# Redesigning a nanobody against an SMI1/KNR4 family protein

A phenylalanine on the target's first helix marked this site, sitting among isoleucines in a greasy patch beside a long run of acidic residues. The target was an SMI1/KNR4 family protein from Bacillaceae, and the binder was a 124-residue nanobody. All structures and outcomes here were a model's predictions, plausible but unmeasured.

Target sequence: MNEIINAFFLNYPEEYTIGKGIKEETVLSLENMLNVTLPKSYRQYLVKYGFVEMLGRSIFGYEPPDETTVVRYTERLLKNGLPKGFMVVEDVHEFIYCLNTNEMNGKSECPVVCYFPYGNTVCTDEYSSIEEYLIDIIEEGIDKKMRIKG

Starting nanobody: EVQLVESGGGLVQPGGSLRLSCAASGFIDFMFVRIGWVRRAPGKGEELVARVYAFDGVTSYADSVKGRFTISADISKNTAYLQMNSLRVEDTAVYYCARVRRGRRRGSYYFDYWGQGTLVTVSS

Residues are numbered sequentially along each chain, not by an antibody scheme. Each round began from the best design so far, and its replacements were dropped unless they improved the prediction.

1. The binder's Tyr53, in the CDR2 loop, became Gln. The tyrosine had rested against target Ile4 and hydrogen-bonded to Glu139. The predicted direction for binding was downward. The model could not place this variant reliably, though losing the ring and its hydrogen bond was a plausible cost.

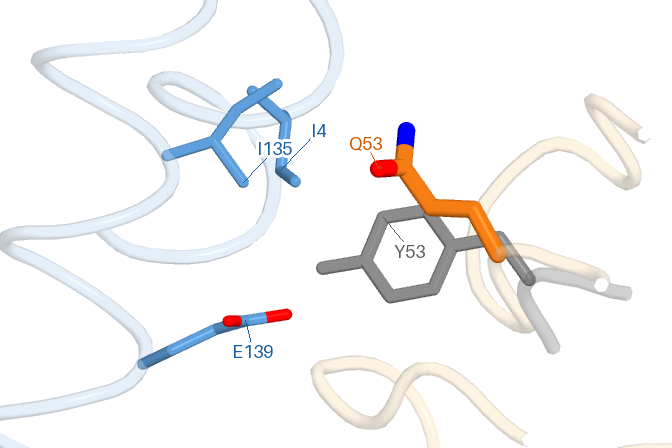
Tyr53 to Gln near target Ile4, Ile135 and Glu139, with the old side chain gray, the new one orange and target residues blue. Here and below, any dashes link polar atoms that lie close in one sampled model; the text goes by what most predictions agree on, which may be fewer bonds.

2. This round combined Phe32 to Leu in CDR1, Asp56 to Ile in CDR2 and Arg105 to Ile in CDR3. Phe32 had nestled among target Ile4, Phe8, Ile138 and Ile142, while the other two only grazed the surface. The set appeared detrimental to predicted binding. No dependable pose emerged. Leucine may have underfilled the greasy patch, but its effect was not isolated.

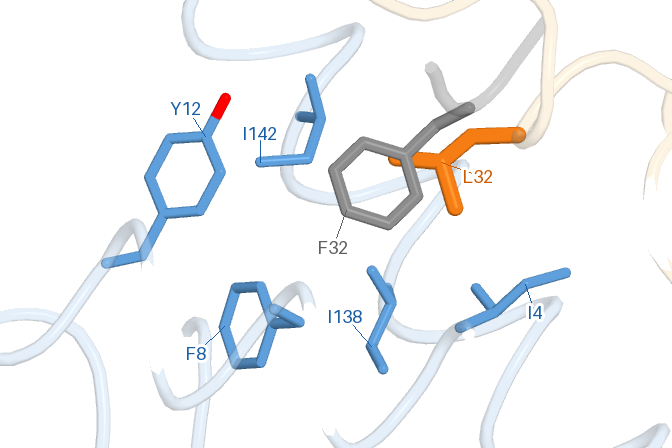
Phe32 to Leu among target Ile4, Phe8, Tyr12, Ile138 and Ile142.

3. Ile28 to Phe in CDR1 came with Tyr53 to Gln and Asp56 to Tyr. Ile28 had touched target Ile142, Lys145 and Met146, Tyr53 had met target Ile4 and Glu139, and Asp56 had brushed target Ile4. If all three were introduced, the model predicted, binding would improve greatly, and they were kept. Phe28 lay against target Tyr12 and Lys145, Gln53 retained only target Ile4, and Tyr56 covered target Asn2, Glu3 and Ile4. Binder Phe32 also reached target Tyr12. Since Gln53 alone had hurt, extra packing from one or both new rings probably supplied the gain.

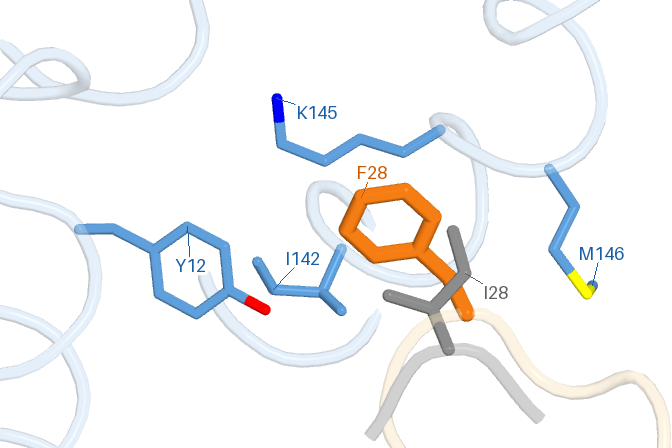
Ile28 to Phe beside target Tyr12, Ile142, Lys145 and Met146.

4. Next came Phe27 to Met, Phe32 to Arg and Arg102 to Leu. In CDR1, Phe27 had skimmed target Met146 and Phe32 had filled the greasy patch. In CDR3, Arg102 had paired with target Asp125, bonded to the Glu126 backbone and leaned on Tyr127. For this trio, the model expected binding to fall steeply. The pose was uncertain, but a charge among nonpolar side chains was a reasonable suspect.

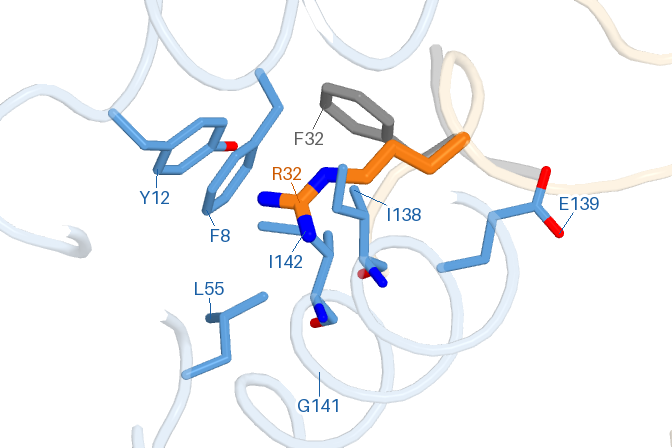
Phe32 to Arg, overlaid on the earlier pose, with target Phe8, Tyr12, Ile138 and Ile142.

5. Phe27 to Leu and Arg102 to Phe accompanied Phe55 to Arg in CDR2. The first two positions had the contacts just described, and Phe55 had covered target Glu3, Ile4 and Ala7. Provided these were present, the binder's hold was predicted to loosen greatly. Leu27 touched target Met146 and Phe102 met target Glu132 and Ile135, but Arg55 found no lasting partner. Uncovering the first helix may have outweighed the new contacts.

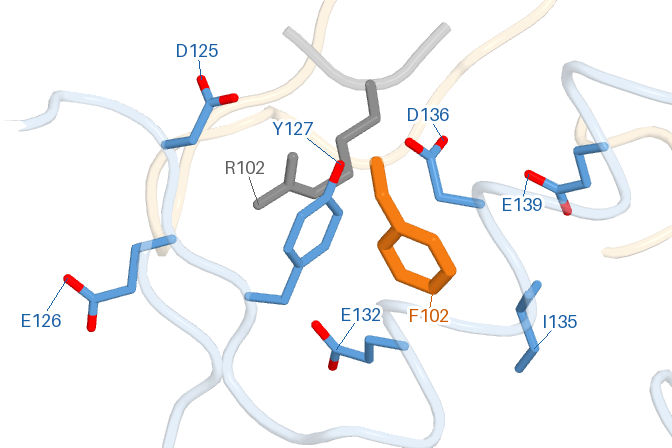
Arg102 to Phe near target Asp125, Tyr127, Glu132 and Ile135.

6. Phe32 to Arg, Phe55 to Ile and Arg102 to Ile changed the residues facing, respectively, the target's greasy patch, first helix and Asp125 loop. Predicted binding went sharply downward. Without a trustworthy pose, blame could not be assigned, although removing two rings from around target Ile4 seemed likely to be costly.

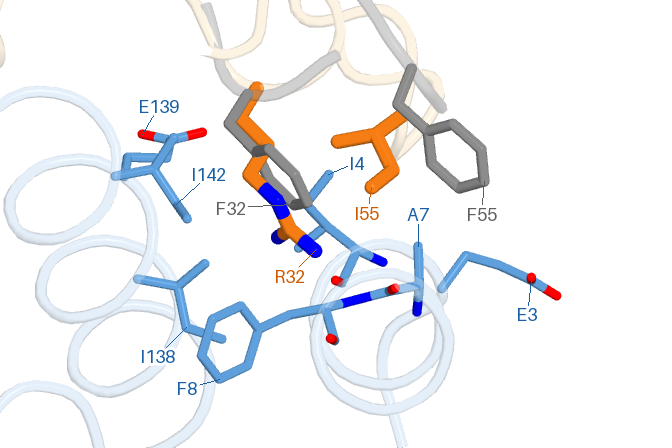
Phe32 to Arg and Phe55 to Ile, overlaid on the earlier pose, with target Ile4, Ala7, Phe8 and Ile142.

7. Arg102 to Ile was tried alone, removing the arginine that had engaged target Asp125, Glu126 and Tyr127. It appeared beneficial to modelled binding and was carried forward. Ile102 settled against target Tyr127, Glu132, Ile135 and Asp136. Binder Arg104 gained target Tyr127 and a salt bridge to Asp136, while binder Arg101 reached target Glu140. A nonpolar side chain apparently suited this gap between acids, which suggested that round 6 had suffered from its other replacements.

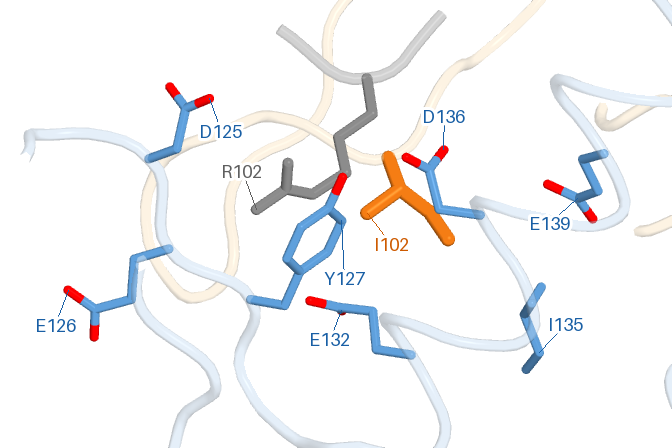
Arg102 to Ile near target Tyr127, Glu132, Ile135 and Asp136.

8. Arg106 to Asn shortened a CDR3 residue that had formed salt bridges with target Glu103 and Glu126 and touched Pro111 and Ser128. If it was introduced, binding was expected to weaken markedly. Asn106 kept only target Ser128, and binder Arg104 lost target Tyr127. The short, neutral amide presumably lacked the reach and charge to span two glutamates.

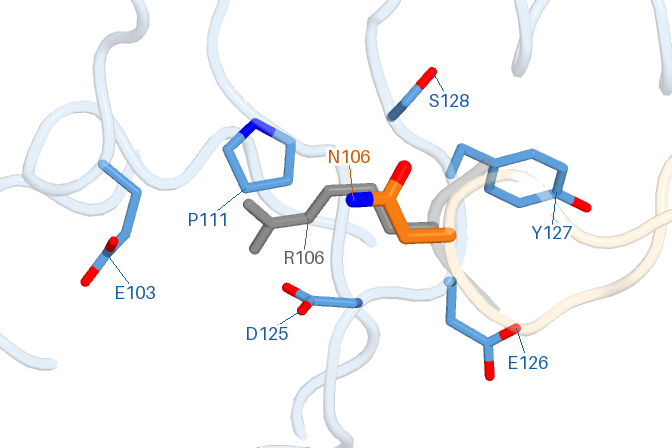
Arg106 to Asn near target Glu103, Pro111, Glu126 and Ser128.

9. Phe28 to Glu put an acid where the binder's ring had lain against target Tyr12, Lys145 and Met146. For this replacement, the model expected a large fall in binding. Glu28 touched target Ile142 and Met146 and made a salt bridge with Lys149, but left Tyr12 and Lys145. The ion pair probably could not repay the lost aromatic packing.

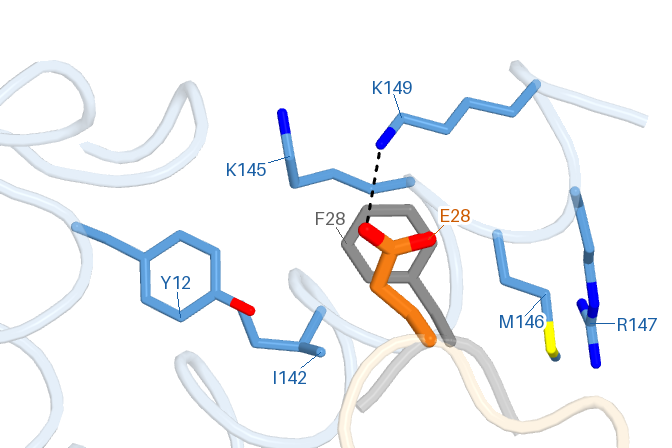
Phe28 to Glu beside target Tyr12, Lys145, Met146 and Lys149.

10. Phe32 to Tyr added a hydroxyl to the ring surrounded by target Ile4, Ala7, Phe8, Tyr12, Ile138 and Ile142. With it present, the binder's hold was predicted to loosen considerably. Tyr32 gained target Glu139 but lost Ala7 and Phe8, and binder Phe55 slipped off target Ile4 and Ala7. The pocket seemed to have little room for a polar tip, and the disturbance apparently spread to CDR2.

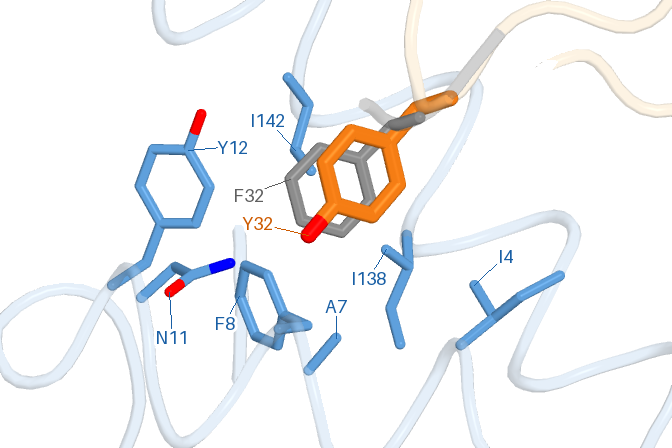
Phe32 to Tyr among target Ile4, Ala7, Phe8, Tyr12, Ile138 and Ile142.

11. Arg104 to Gly removed a CDR3 side chain that had touched target Asp125, hydrogen-bonded to Tyr127 and paired with Asp136 and Glu140. The direction for computed binding was downward. Gly104 preserved the backbone hydrogen bond to target Glu126, and binder Arg99 and Arg101 took up target Glu140, the former abandoning Asp143. That reshuffling may have cushioned the loss.

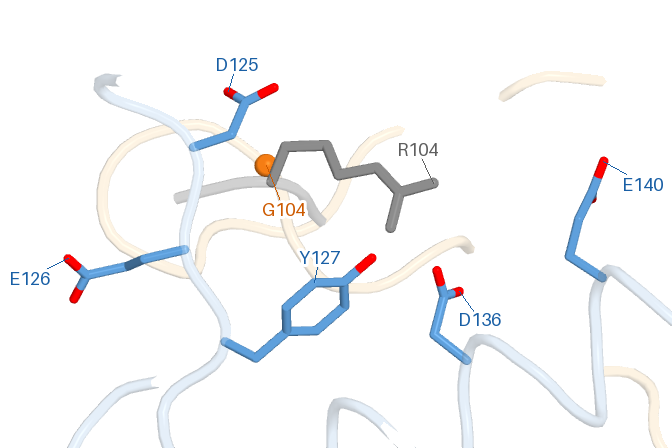
Arg104 to Gly near target Asp125, Glu126, Tyr127, Asp136 and Glu140.

12. Gly107 to Thr added a branched side chain where the CDR3 backbone had hydrogen-bonded to target Ser128. It appeared highly detrimental in the model. Thr107 made no consistent contact, and binder Arg106 lost target Pro111. Glycine can adopt backbone angles that threonine resists, and the loop may have needed them.

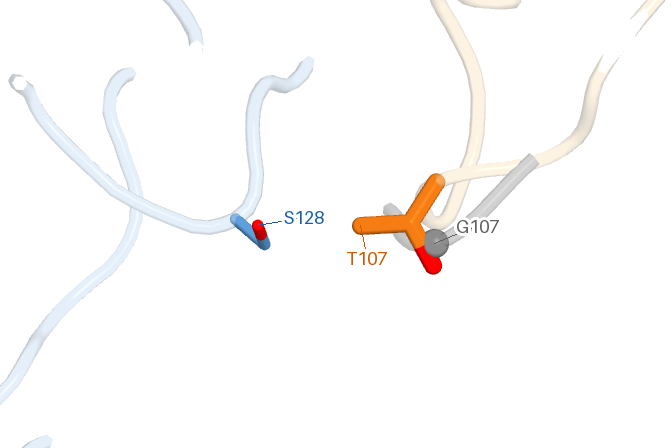
Gly107 to Thr beside target Ser128.

13. Phe32 to Ile replaced the ring that had reached target Phe8 and its neighbors. If this change was made, predicted binding would weaken greatly. Ile32 only brushed target Ile4 and Ile138, and binder Phe55 again lost target Ile4 and Ala7. Being nonpolar was apparently insufficient without phenylalanine's length and flat shape.

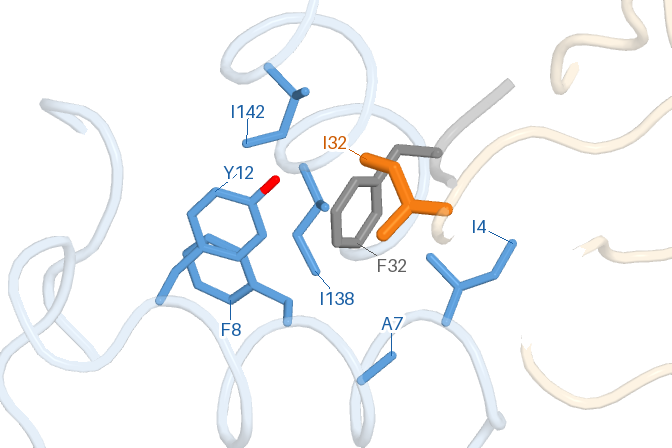
Phe32 to Ile among target Ile4, Phe8, Tyr12, Ile138 and Ile142.

14. Arg99 to Tyr exchanged the CDR3 residue that had formed a salt bridge with target Asp143. Here the model expected binding to fall a long way. It offered no reliable pose, so lost charge pairing and awkward bulk both remained possible explanations.

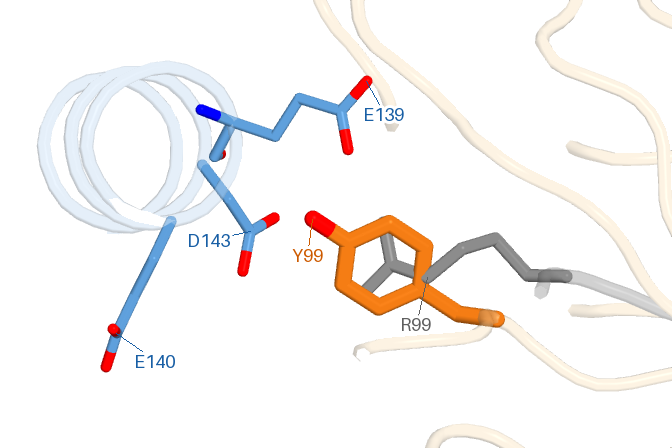
Arg99 to Tyr near target Glu139, Glu140 and Asp143.

15. Phe28 to Tyr added a hydroxyl to the ring beside target Tyr12, Lys145 and Met146. Provided it was present, the binder's grip was predicted to stay about the same, so Phe28 remained. Tyr28 kept target Tyr12 and Lys145 and traded Met146 for Ile142 and Lys149. Unlike position 32, this spot seemed open enough for either ring.

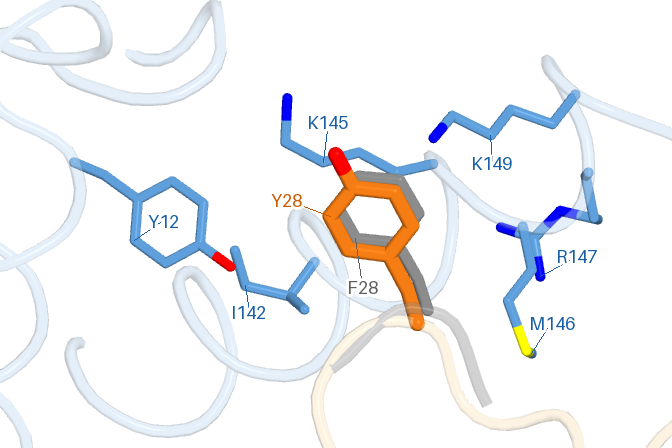
Phe28 to Tyr beside target Tyr12, Ile142, Lys145 and Lys149.

16. Arg34 to Asn, Phe55 to Val and Arg101 to Tyr altered all three CDRs. Arg34 had paired with target Glu139, Phe55 had covered the target's first helix, and Arg101 had paired with target Asp136 and touched Glu140. Predicted binding headed steeply downward. The variant could not be placed with confidence, and losing either salt bridge or the ring could have contributed.

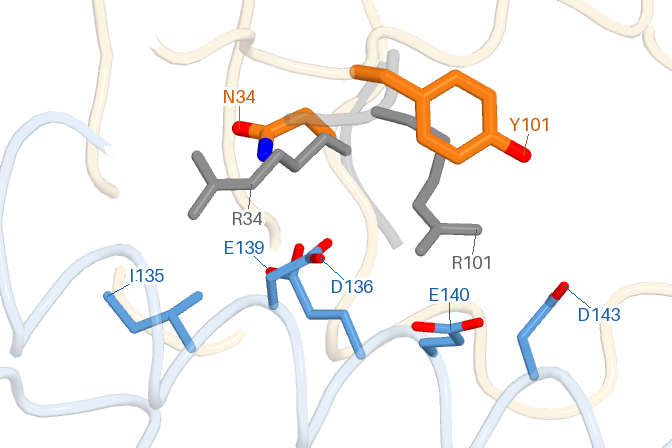
Arg101 to Tyr and Arg34 to Asn, overlaid on the earlier pose, with target Asp136, Glu139 and Glu140.

The best design overall came from round 7 and carried Ile28 to Phe, Tyr53 to Gln, Asp56 to Tyr and Arg102 to Ile. It was predicted to bind far better than the start, with moderate confidence in its interface.

Final nanobody: EVQLVESGGGLVQPGGSLRLSCAASGFFDFMFVRIGWVRRAPGKGEELVARVQAFYGVTSYADSVKGRFTISADISKNTAYLQMNSLRVEDTAVYYCARVRIGRRRGSYYFDYWGQGTLVTVSS

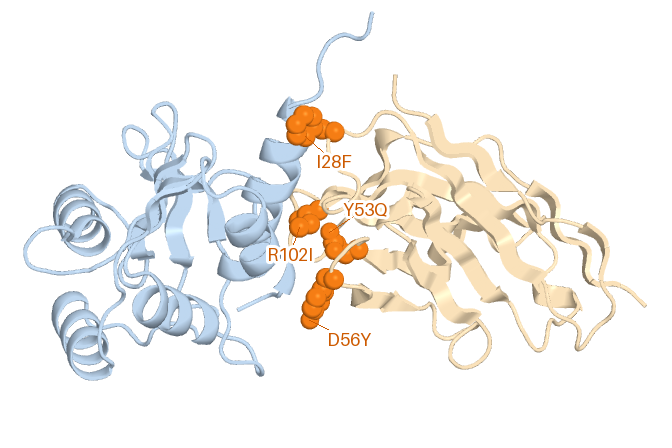
The final complex, with the target pale blue, the binder pale orange and side chains that differ from the start as orange spheres.

The predictions favored a binder that brought rings to the target's nonpolar helical surface and arginines to its acids. On the binder, that meant Phe32 in the pocket, Phe or Tyr at 28, and probably rings at 55 and 56, though neither was tested alone. Ile102 suited the spot between target Tyr127 and Ile135, and Gly107 let the loop approach target Ser128. Binder Arg99, Arg104 and Arg106 carried the charge pairing, probably helped by Arg34 and Arg101. The changes to avoid were a smaller or more polar residue at 32, an acid at 28, a branched side chain at 107, and neutral replacements for those five arginines.